Biochemist: The target is a bacterial DUF2442 domain-containing protein, possibly just one domain of it: MTISPKNVKFDEYNMWVELSDARTLGIPLAWFPKLMHASPDERNDFELSRRGIHWDSLNEDVSIEGLLAGRGDVTFRPHSAA

The starting design is a 72-residue minibinder: GPPITSDNHEIDFFARDNPKTGKVIVSVFIHPKSAPLGAPPVLEFDVEVPNAKAAAETIKKHRDEFDALKAQ

Backbone model:
Amino acid sequence: MTISPKNVKFDEYNMWVELSDARTLGIPLAWFPKLMHASPDERNDFELSRRGIHWDSLNEDVSIEGLLAGRGDVTFRPHSAA
Amino acid sequence: GPPITSDNHEIDFFARDNPKTGKVIVSVFIHPKSAPLGAPPVLEFDVEVPNAKAAAETIKKHRDEFDALKAQ
């Protein structure tokens, strides 16, 4: 069964992703620099697909499978120097 | 099957580390928008890239190519 995003909301520090299986995930905005630095209007201008969330104006993609794997999206690594 | 277009299909990506190599695997999925949520993708493939930056670039490339399919 595919677990899909149903809605996305933001507070000061987190993105909250509501899932089709009734769970809600709290994800630090710091994991996604494009979202962290975006305006509220840009953050809220997203499209939902069966496997993820896409922000066309930011060219950012977040996968539900990545979030559920417990390590977040690997396209960003906050402490990587290399 | 019917041709893949960005108007009638959706694209998704899943990036993850390969812990043995330190590289990143990006899975690409395309579904018809009309397909039931449990239906398999009509196109699915993996791309292995050296790092997270390359993964982000690969995702952008494939999305740009997908978005262009609505023109014809």
């Amino acid at each position: 069964m595919t677990i899909s995003p149903k809605n996305v909301k933001f507070d000061e520090y987190n993105m909250w992703v509501e899932l089709s299986d009734a769970r809600t995930l709290g994800i630090p905005l710091a994991w996604f620099p494009k979202l962290m630095h975006a305006s509220p209007d840009e953050r809220n201008d997203f499209e939902l697909s069966r496997r993820g969330i896409h922000w066309d104006s930011l060219n950012e993609d977040v996968s539900i499978e990545g979030l559920l794997a417990g390590r977040g999206d690997v396209t960003f690594r906050p402490h990587s120097a290399a | 099957g019917p041709p893949i277009t960005s108007d009638n299909h959706e694209i998704d990506f899943f990036a993850r580390d390969n812990p043995k190599t330190g590289k990143v695997i990006v899975s690409v999925f395309i579904h018809p928008k009309s397909a039931p949520l449990g239906a398999p993708p009509v196109l699915e493939f993996d791309v292995e890239v050296p790092n997270a930056k390359a993964a982000a670039e690969t995702i952008k490339k494939h999305r740009d190519e997908f978005d262009a399919l609505k023109a014809q």

What site does it occupy?

Structural biologist: All the structures and outcomes we discuss are computed, and none is measured. The site includes the target's Ser49, Arg50, Arg51 and Gly52, met by the binder's two strands and a loop. The binder's helix faces a more acidic patch around target His54, Asp56 and Asp61.

Biochemist: Round one is Ile59Lys, in the binder's helix. What happens?

Structural biologist: It is predicted to be severely damaging. The isoleucine only grazes target Asp61, yet with lysine the binder cannot be placed reliably. So slight a contact doesn't explain the result.

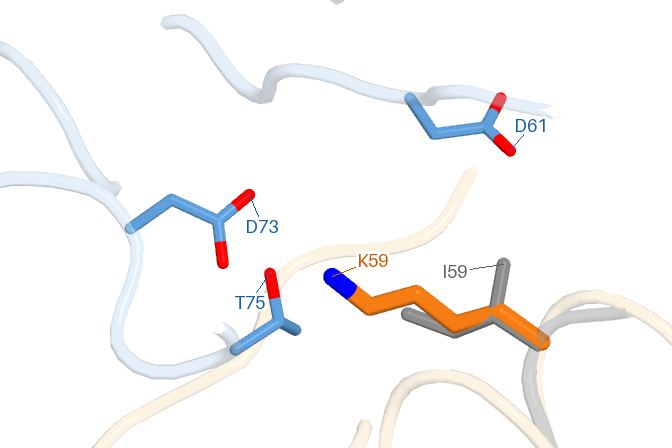
Ile59Lys overlaid on the earlier pose, with the old side chain gray, the new one orange and target Asp61, Asp73 and Thr75 blue. Dashes in these pictures mark polar contacts in a single prediction; some don't hold up in repeat predictions, and the text doesn't count them.

Biochemist: What about His31Tyr, on the binder's second strand?

Structural biologist: Predicted binding is greatly reduced. The histidine rests against target Arg50 and Arg51, whereas the variant finds no dependable position. Perhaps the larger ring doesn't fit there.

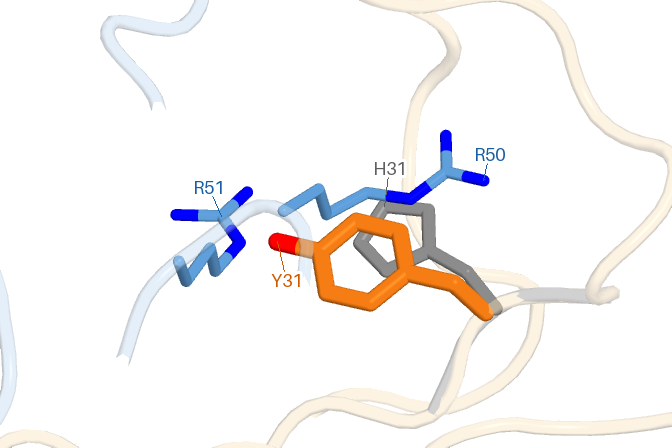
His31Tyr overlaid on the earlier pose, beside target Arg50 and Arg51.

Biochemist: And His31Ser?

Structural biologist: That is predicted to be advantageous, and becomes the current lead. Serine still touches target Arg50 but leaves Arg51, while binder Ala52 gains contact with target Val74. A small side chain may sit more easily beside those long arginines.

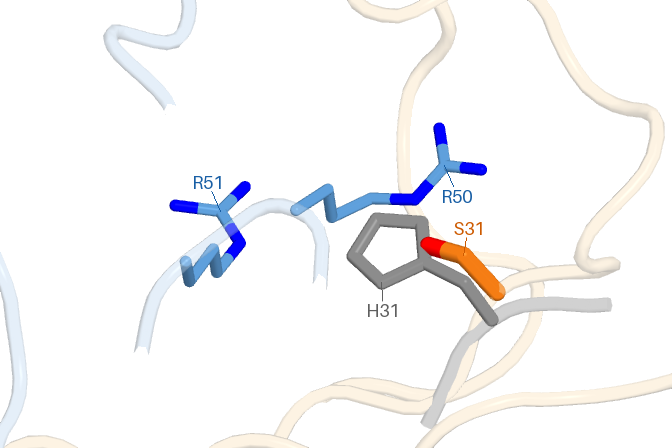
His31Ser beside target Arg50 and Arg51.

Biochemist: Round four makes Asp67Arg in the helix.

Structural biologist: It is predicted to bind better and is carried forward. The aspartate lies near the similarly negative target Asp56, whereas arginine forms salt bridges with target Asp56 and Glu47. Turning repulsion into attraction probably outweighs the contacts lost by binder Ala52 and Lys60.

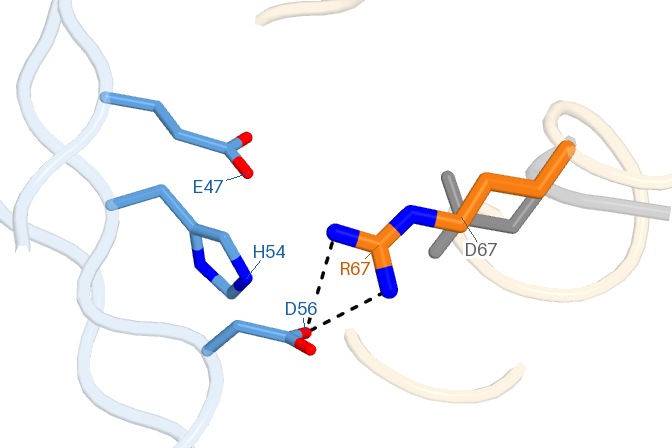
Asp67Arg with target Glu47, His54 and Asp56.

Biochemist: How does Asp12Asn fare, on the first strand?

Structural biologist: It is predicted to bind far worse than the current lead. Both residues hydrogen-bond to target Ser49 and the backbone of Arg51 and Gly52, but the binder shifts and its Arg67 loses the bridge to target Glu47. I infer that negative charge matters beside this arginine-rich loop, beyond the hydrogen bonds alone.

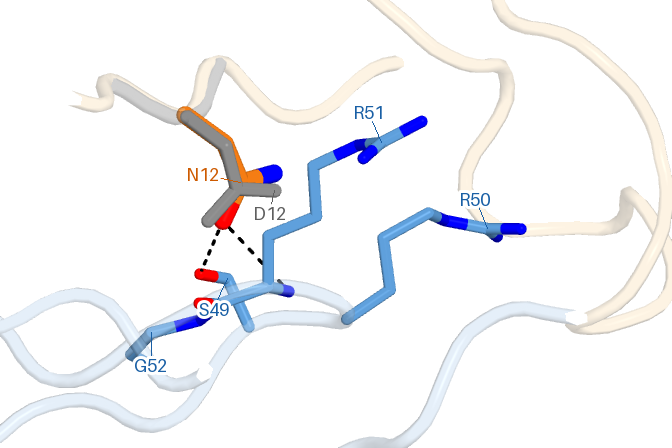
Asp12Asn with target Ser49, Arg50, Arg51 and Gly52.

Biochemist: And Glu10Tyr, on the same strand?

Structural biologist: The substitution is predicted to be very damaging. Glutamate makes a salt bridge with target Arg50 and a hydrogen bond to its backbone. Tyrosine instead lies against target Glu47, Ser49 and His54 in a displaced complex, where binder Asp12 loses its hydrogen bonds. The charge pair may keep the strand aligned.

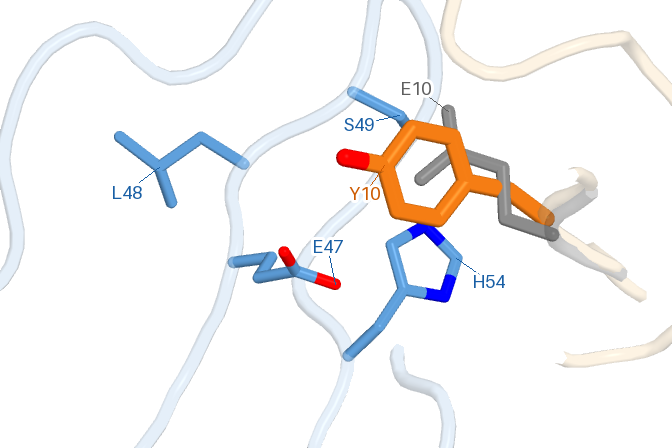
Glu10Tyr near target Glu47, Ser49 and His54, with the old binder overlaid on the new pose.

Biochemist: Round seven is Asp12Leu.

Structural biologist: Predicted binding is sharply reduced, and no reliable complex emerges. Leucine has neither aspartate's charge nor its ability to hydrogen-bond with target Ser49, Arg51 and Gly52, which probably accounts for it.

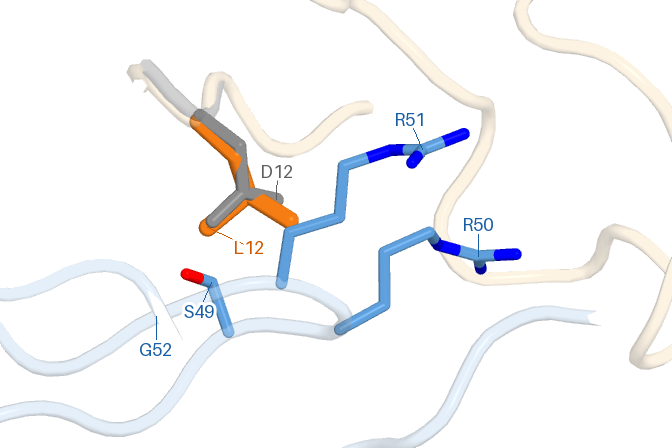
Asp12Leu overlaid on the earlier pose, with target Ser49 through Gly52.

Biochemist: What does Lys33Gly do, in the loop after the second strand?

Structural biologist: It is predicted to bind worse. Either residue only brushes target Arg50, but binder Glu10 stops packing against that arginine. Glycine's flexibility might loosen the surrounding structure.

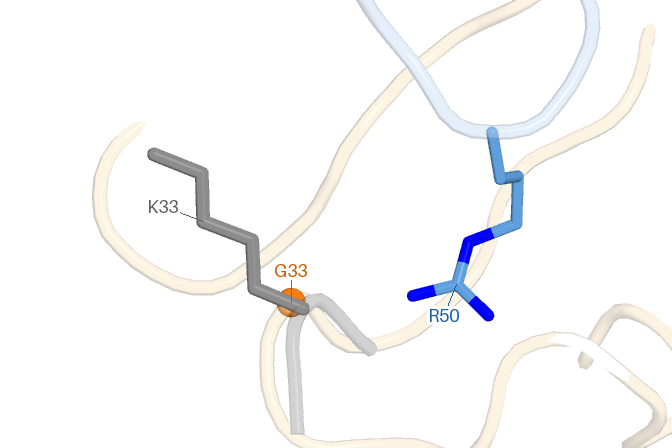
Lys33Gly beside target Arg50.

Biochemist: Back in the helix, what about Arg67Glu?

Structural biologist: Predicted binding is reduced. The salt bridges to target Glu47 and Asp56 disappear, and glutamate makes no lasting contact. Both acidic residues now trail arginine here, suggesting that this patch prefers a positive partner.

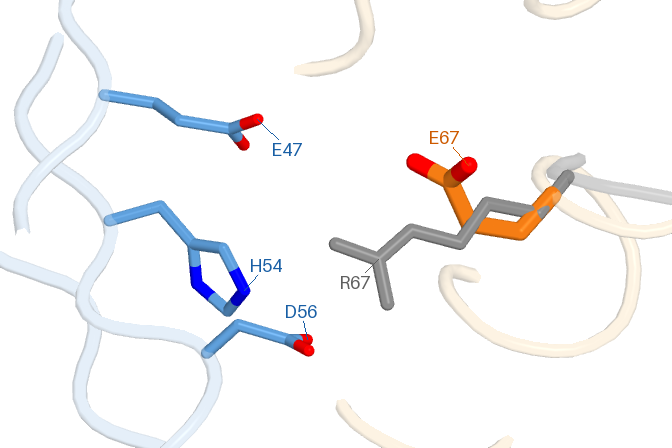
Arg67Glu with target Glu47, His54 and Asp56.

Biochemist: Round ten is Glu10Trp.

Structural biologist: It is predicted to be highly damaging, leaving the binder's placement uncertain. Like tyrosine, tryptophan is bulky and neutral, so it presumably cannot stand in for glutamate's pairing with target Arg50.

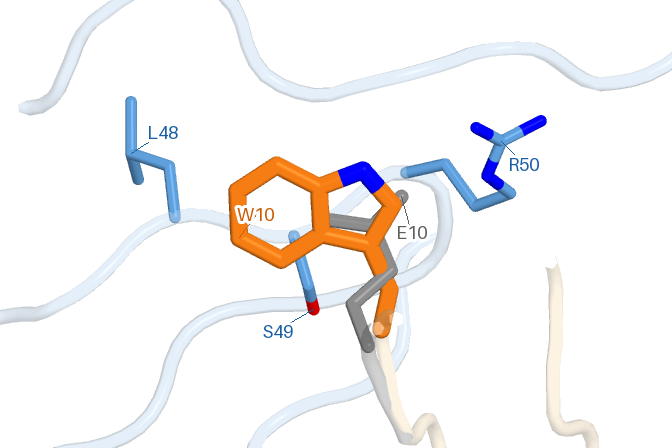
Glu10Trp overlaid on the earlier pose, with target Leu48, Ser49 and Arg50.

Biochemist: What about Arg16Glu on the first strand, together with Lys60Arg in the helix?

Structural biologist: The pair is predicted to bind much worse. Binder Arg16 and Lys60 only skim target Val74 and Asn59, respectively, and the variant has no trustworthy arrangement. Those contacts don't explain the loss, and neither substitution can be singled out.

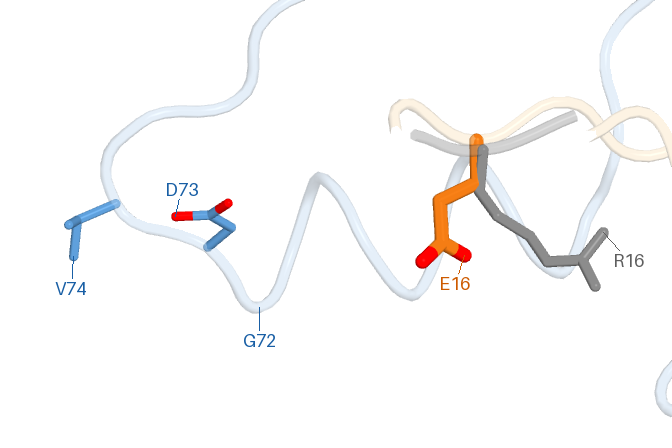
Arg16Glu with target Gly72, Asp73 and Val74.

Biochemist: Round twelve makes Ile59Lys again, now on the current lead.

Structural biologist: This time predicted binding is improved, and the substitution stays. Where isoleucine scarcely reaches target Asp61 and Thr75, lysine lies against Asp61 and forms a salt bridge with target Asp73. The background differs from round one by His31Ser and Asp67Arg, which may steady the complex enough for lysine to use its acidic neighbours.

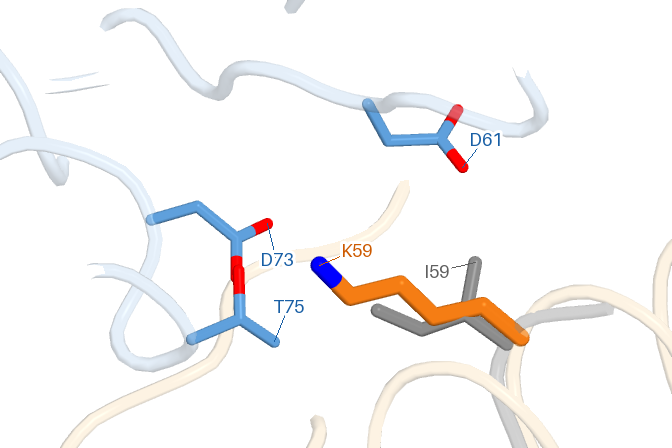
Ile59Lys with target Asp61, Asp73 and Thr75.

Biochemist: Next come Gly38Asp in a loop and Lys53Glu in the helix.

Structural biologist: Together they are predicted to be strongly damaging. Neither position holds a target contact before or after, yet the binder moves, and its Glu10 and Asp12 lose hydrogen bonds to the backbone of target Arg50 and Arg51. The effect looks indirect and could come from either change.

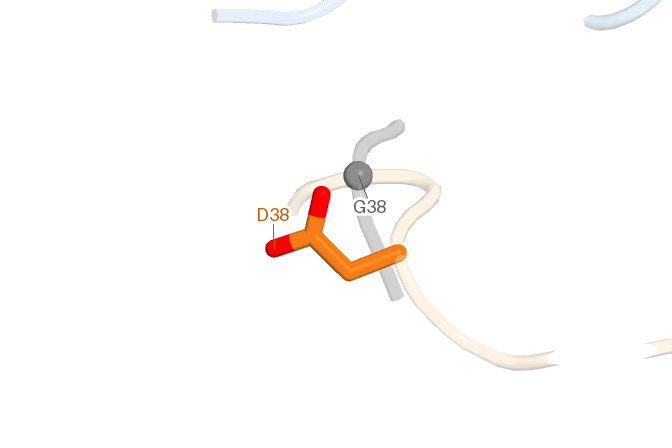
Gly38Asp with the old binder overlaid on the new pose and no target residue near enough to draw.

Biochemist: And Asn51Asp, in the loop leading into the binder's helix?

Structural biologist: That is predicted to bind worse. Neither residue engages the target steadily, but binder Lys59 no longer rests on target Asp61, and binder Arg63 trades target His54 for Asn59. Why this rearrangement occurs is unclear.

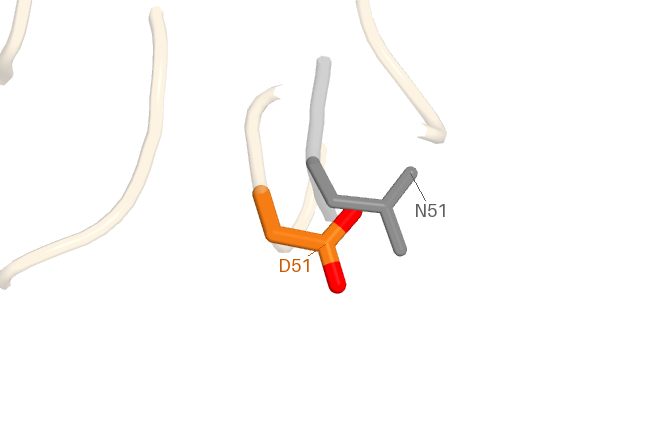
Asn51Asp, with no target residue close enough to show.

Biochemist: Round fifteen is Ser34Ala, also in a binder loop.

Structural biologist: Predicted binding is greatly reduced. Neither serine nor alanine keeps a target contact, although binder Phe14, Lys59 and Arg63 all lose interactions. Serine might support the loop's shape, but the contacts don't establish that.

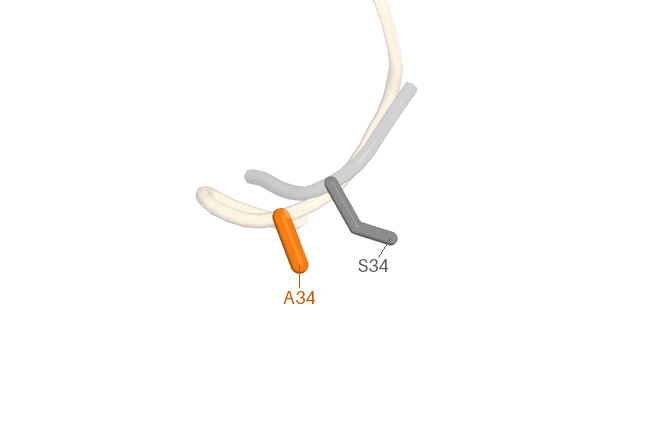
Ser34Ala, with no target residue within drawing range.

Biochemist: What about Phe14Asp on the first strand, combined with Lys53Glu?

Structural biologist: The combination is predicted to be advantageous, and both enter the current lead. Phenylalanine lies across target Ser63, Glu65 and Gly66. Aspartate hydrogen-bonds to that serine and forms a salt bridge with target Arg71, which binder Arg16 now touches too. These gains may offset the like charge of nearby target Glu65. Binder position 53 still has no stable contact, but without a variant isolating either substitution, the credit belongs to the pair.

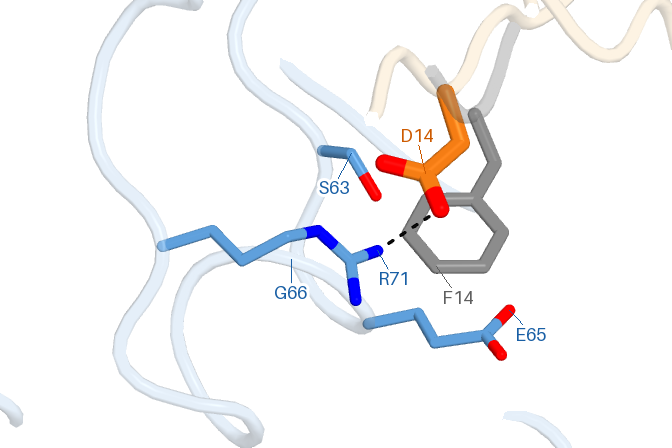
Phe14Asp with target Ser63, Glu65, Gly66 and Arg71.

Biochemist: How does Lys60Asn fare, in the helix?

Structural biologist: It is predicted to be tolerated, with binding essentially unchanged, and is not carried forward. Packing against target Asn59 gives way to a hydrogen bond with it, and gains and losses elsewhere seem to balance.

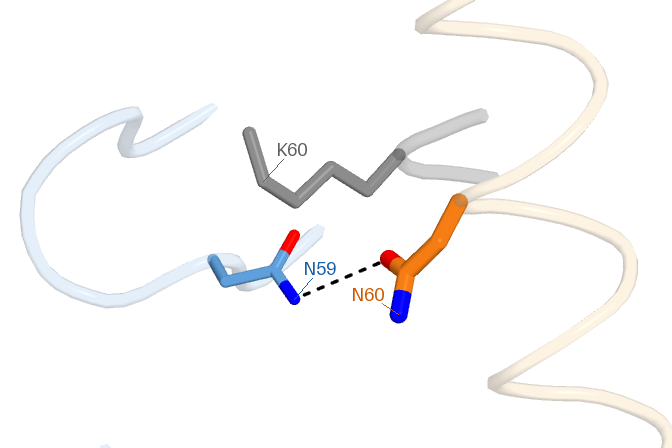
Lys60Asn beside target Asn59.

Biochemist: Round eighteen combines Glu10Val and Ser31Phe, one on each strand.

Structural biologist: This variant is predicted to bind far worse. Valine hardly reaches target Arg50 and cannot keep glutamate's salt bridge. Phenylalanine touches both target Arg50 and Arg51, where serine meets only Arg50, but binder Phe29 and Lys33 lose their contacts with these arginines. Lost charge and added bulk could both contribute.

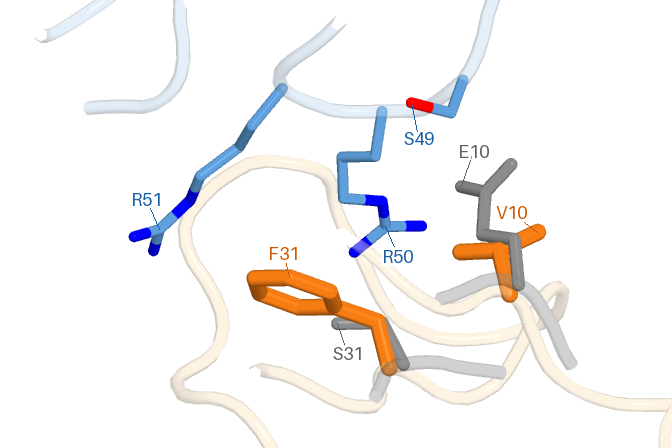
Glu10Val and Ser31Phe with target Ser49, Arg50 and Arg51.

Biochemist: And Phe13His on the first strand, with Leu37Trp in a loop?

Structural biologist: Predicted binding is reduced. Either ring at binder position 13 only grazes target Asp61 and Ser63. Tryptophan, like leucine, has a hydrogen bond with target Thr2, but lacks leucine's packing against target Arg50, which binder Ser31 also loses. A looser hold on that arginine is plausible, though the two substitutions can't be separated.

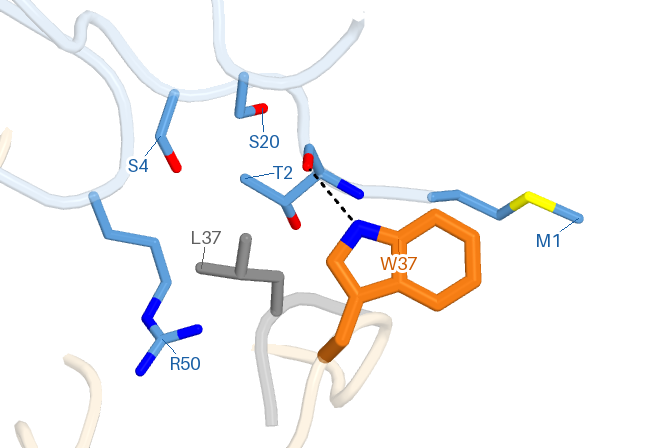
Leu37Trp with target Met1, Thr2, Ser4, Ser20 and Arg50.

Biochemist: Which design comes out best overall?

Structural biologist: The one from round sixteen, carrying Phe14Asp, His31Ser, Lys53Glu, Ile59Lys and Asp67Arg. It is predicted to bind far better than the start, and its interface is modelled with confidence.

Its sequence is: GPPITSDNHEIDFDARDNPKTGKVIVSVFISPKSAPLGAPPVLEFDVEVPNAEAAAETKKKHRDEFRALKAQ

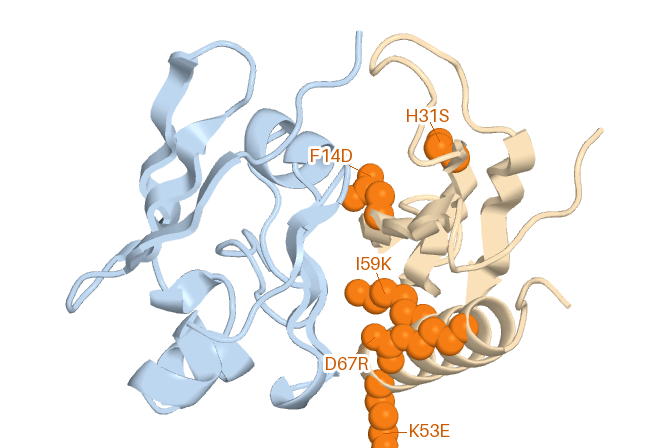
The final complex, with the target pale blue, the binder pale orange and side chains that differ from the start as orange spheres.

Biochemist: So what does this target want from a binder?

Structural biologist: The predictions favor charges matched to each patch. Around target Arg50 and Arg51, that means acidic binder residues: Glu10 for its salt bridge and Asp12 for its hydrogen bonds and probably its charge. A small serine is favored at binder position 31, while binder Phe29 and Leu37 lie against the arginines and the binder's loop backbone hydrogen-bonds to target Arg50.

Along the helix, they favor long, positive side chains: binder Arg67 facing target Asp56, and binder Lys59 beside target Asp61, though that lysine helps only in the background with Ser31 and Arg67. Binder Arg63, never varied, engages target His54 and Asp61. Binder Asp14, adopted together with Glu53, appears to suit target Ser63 and Arg71.

The predictions disfavor neutral replacements at binder positions 10 and 12, large rings at 31 and acids at 67. They also argue for caution in the binder's loops, where changing Lys33, Ser34 or Asn51 reduces predicted binding despite little or no direct side-chain contact with the target.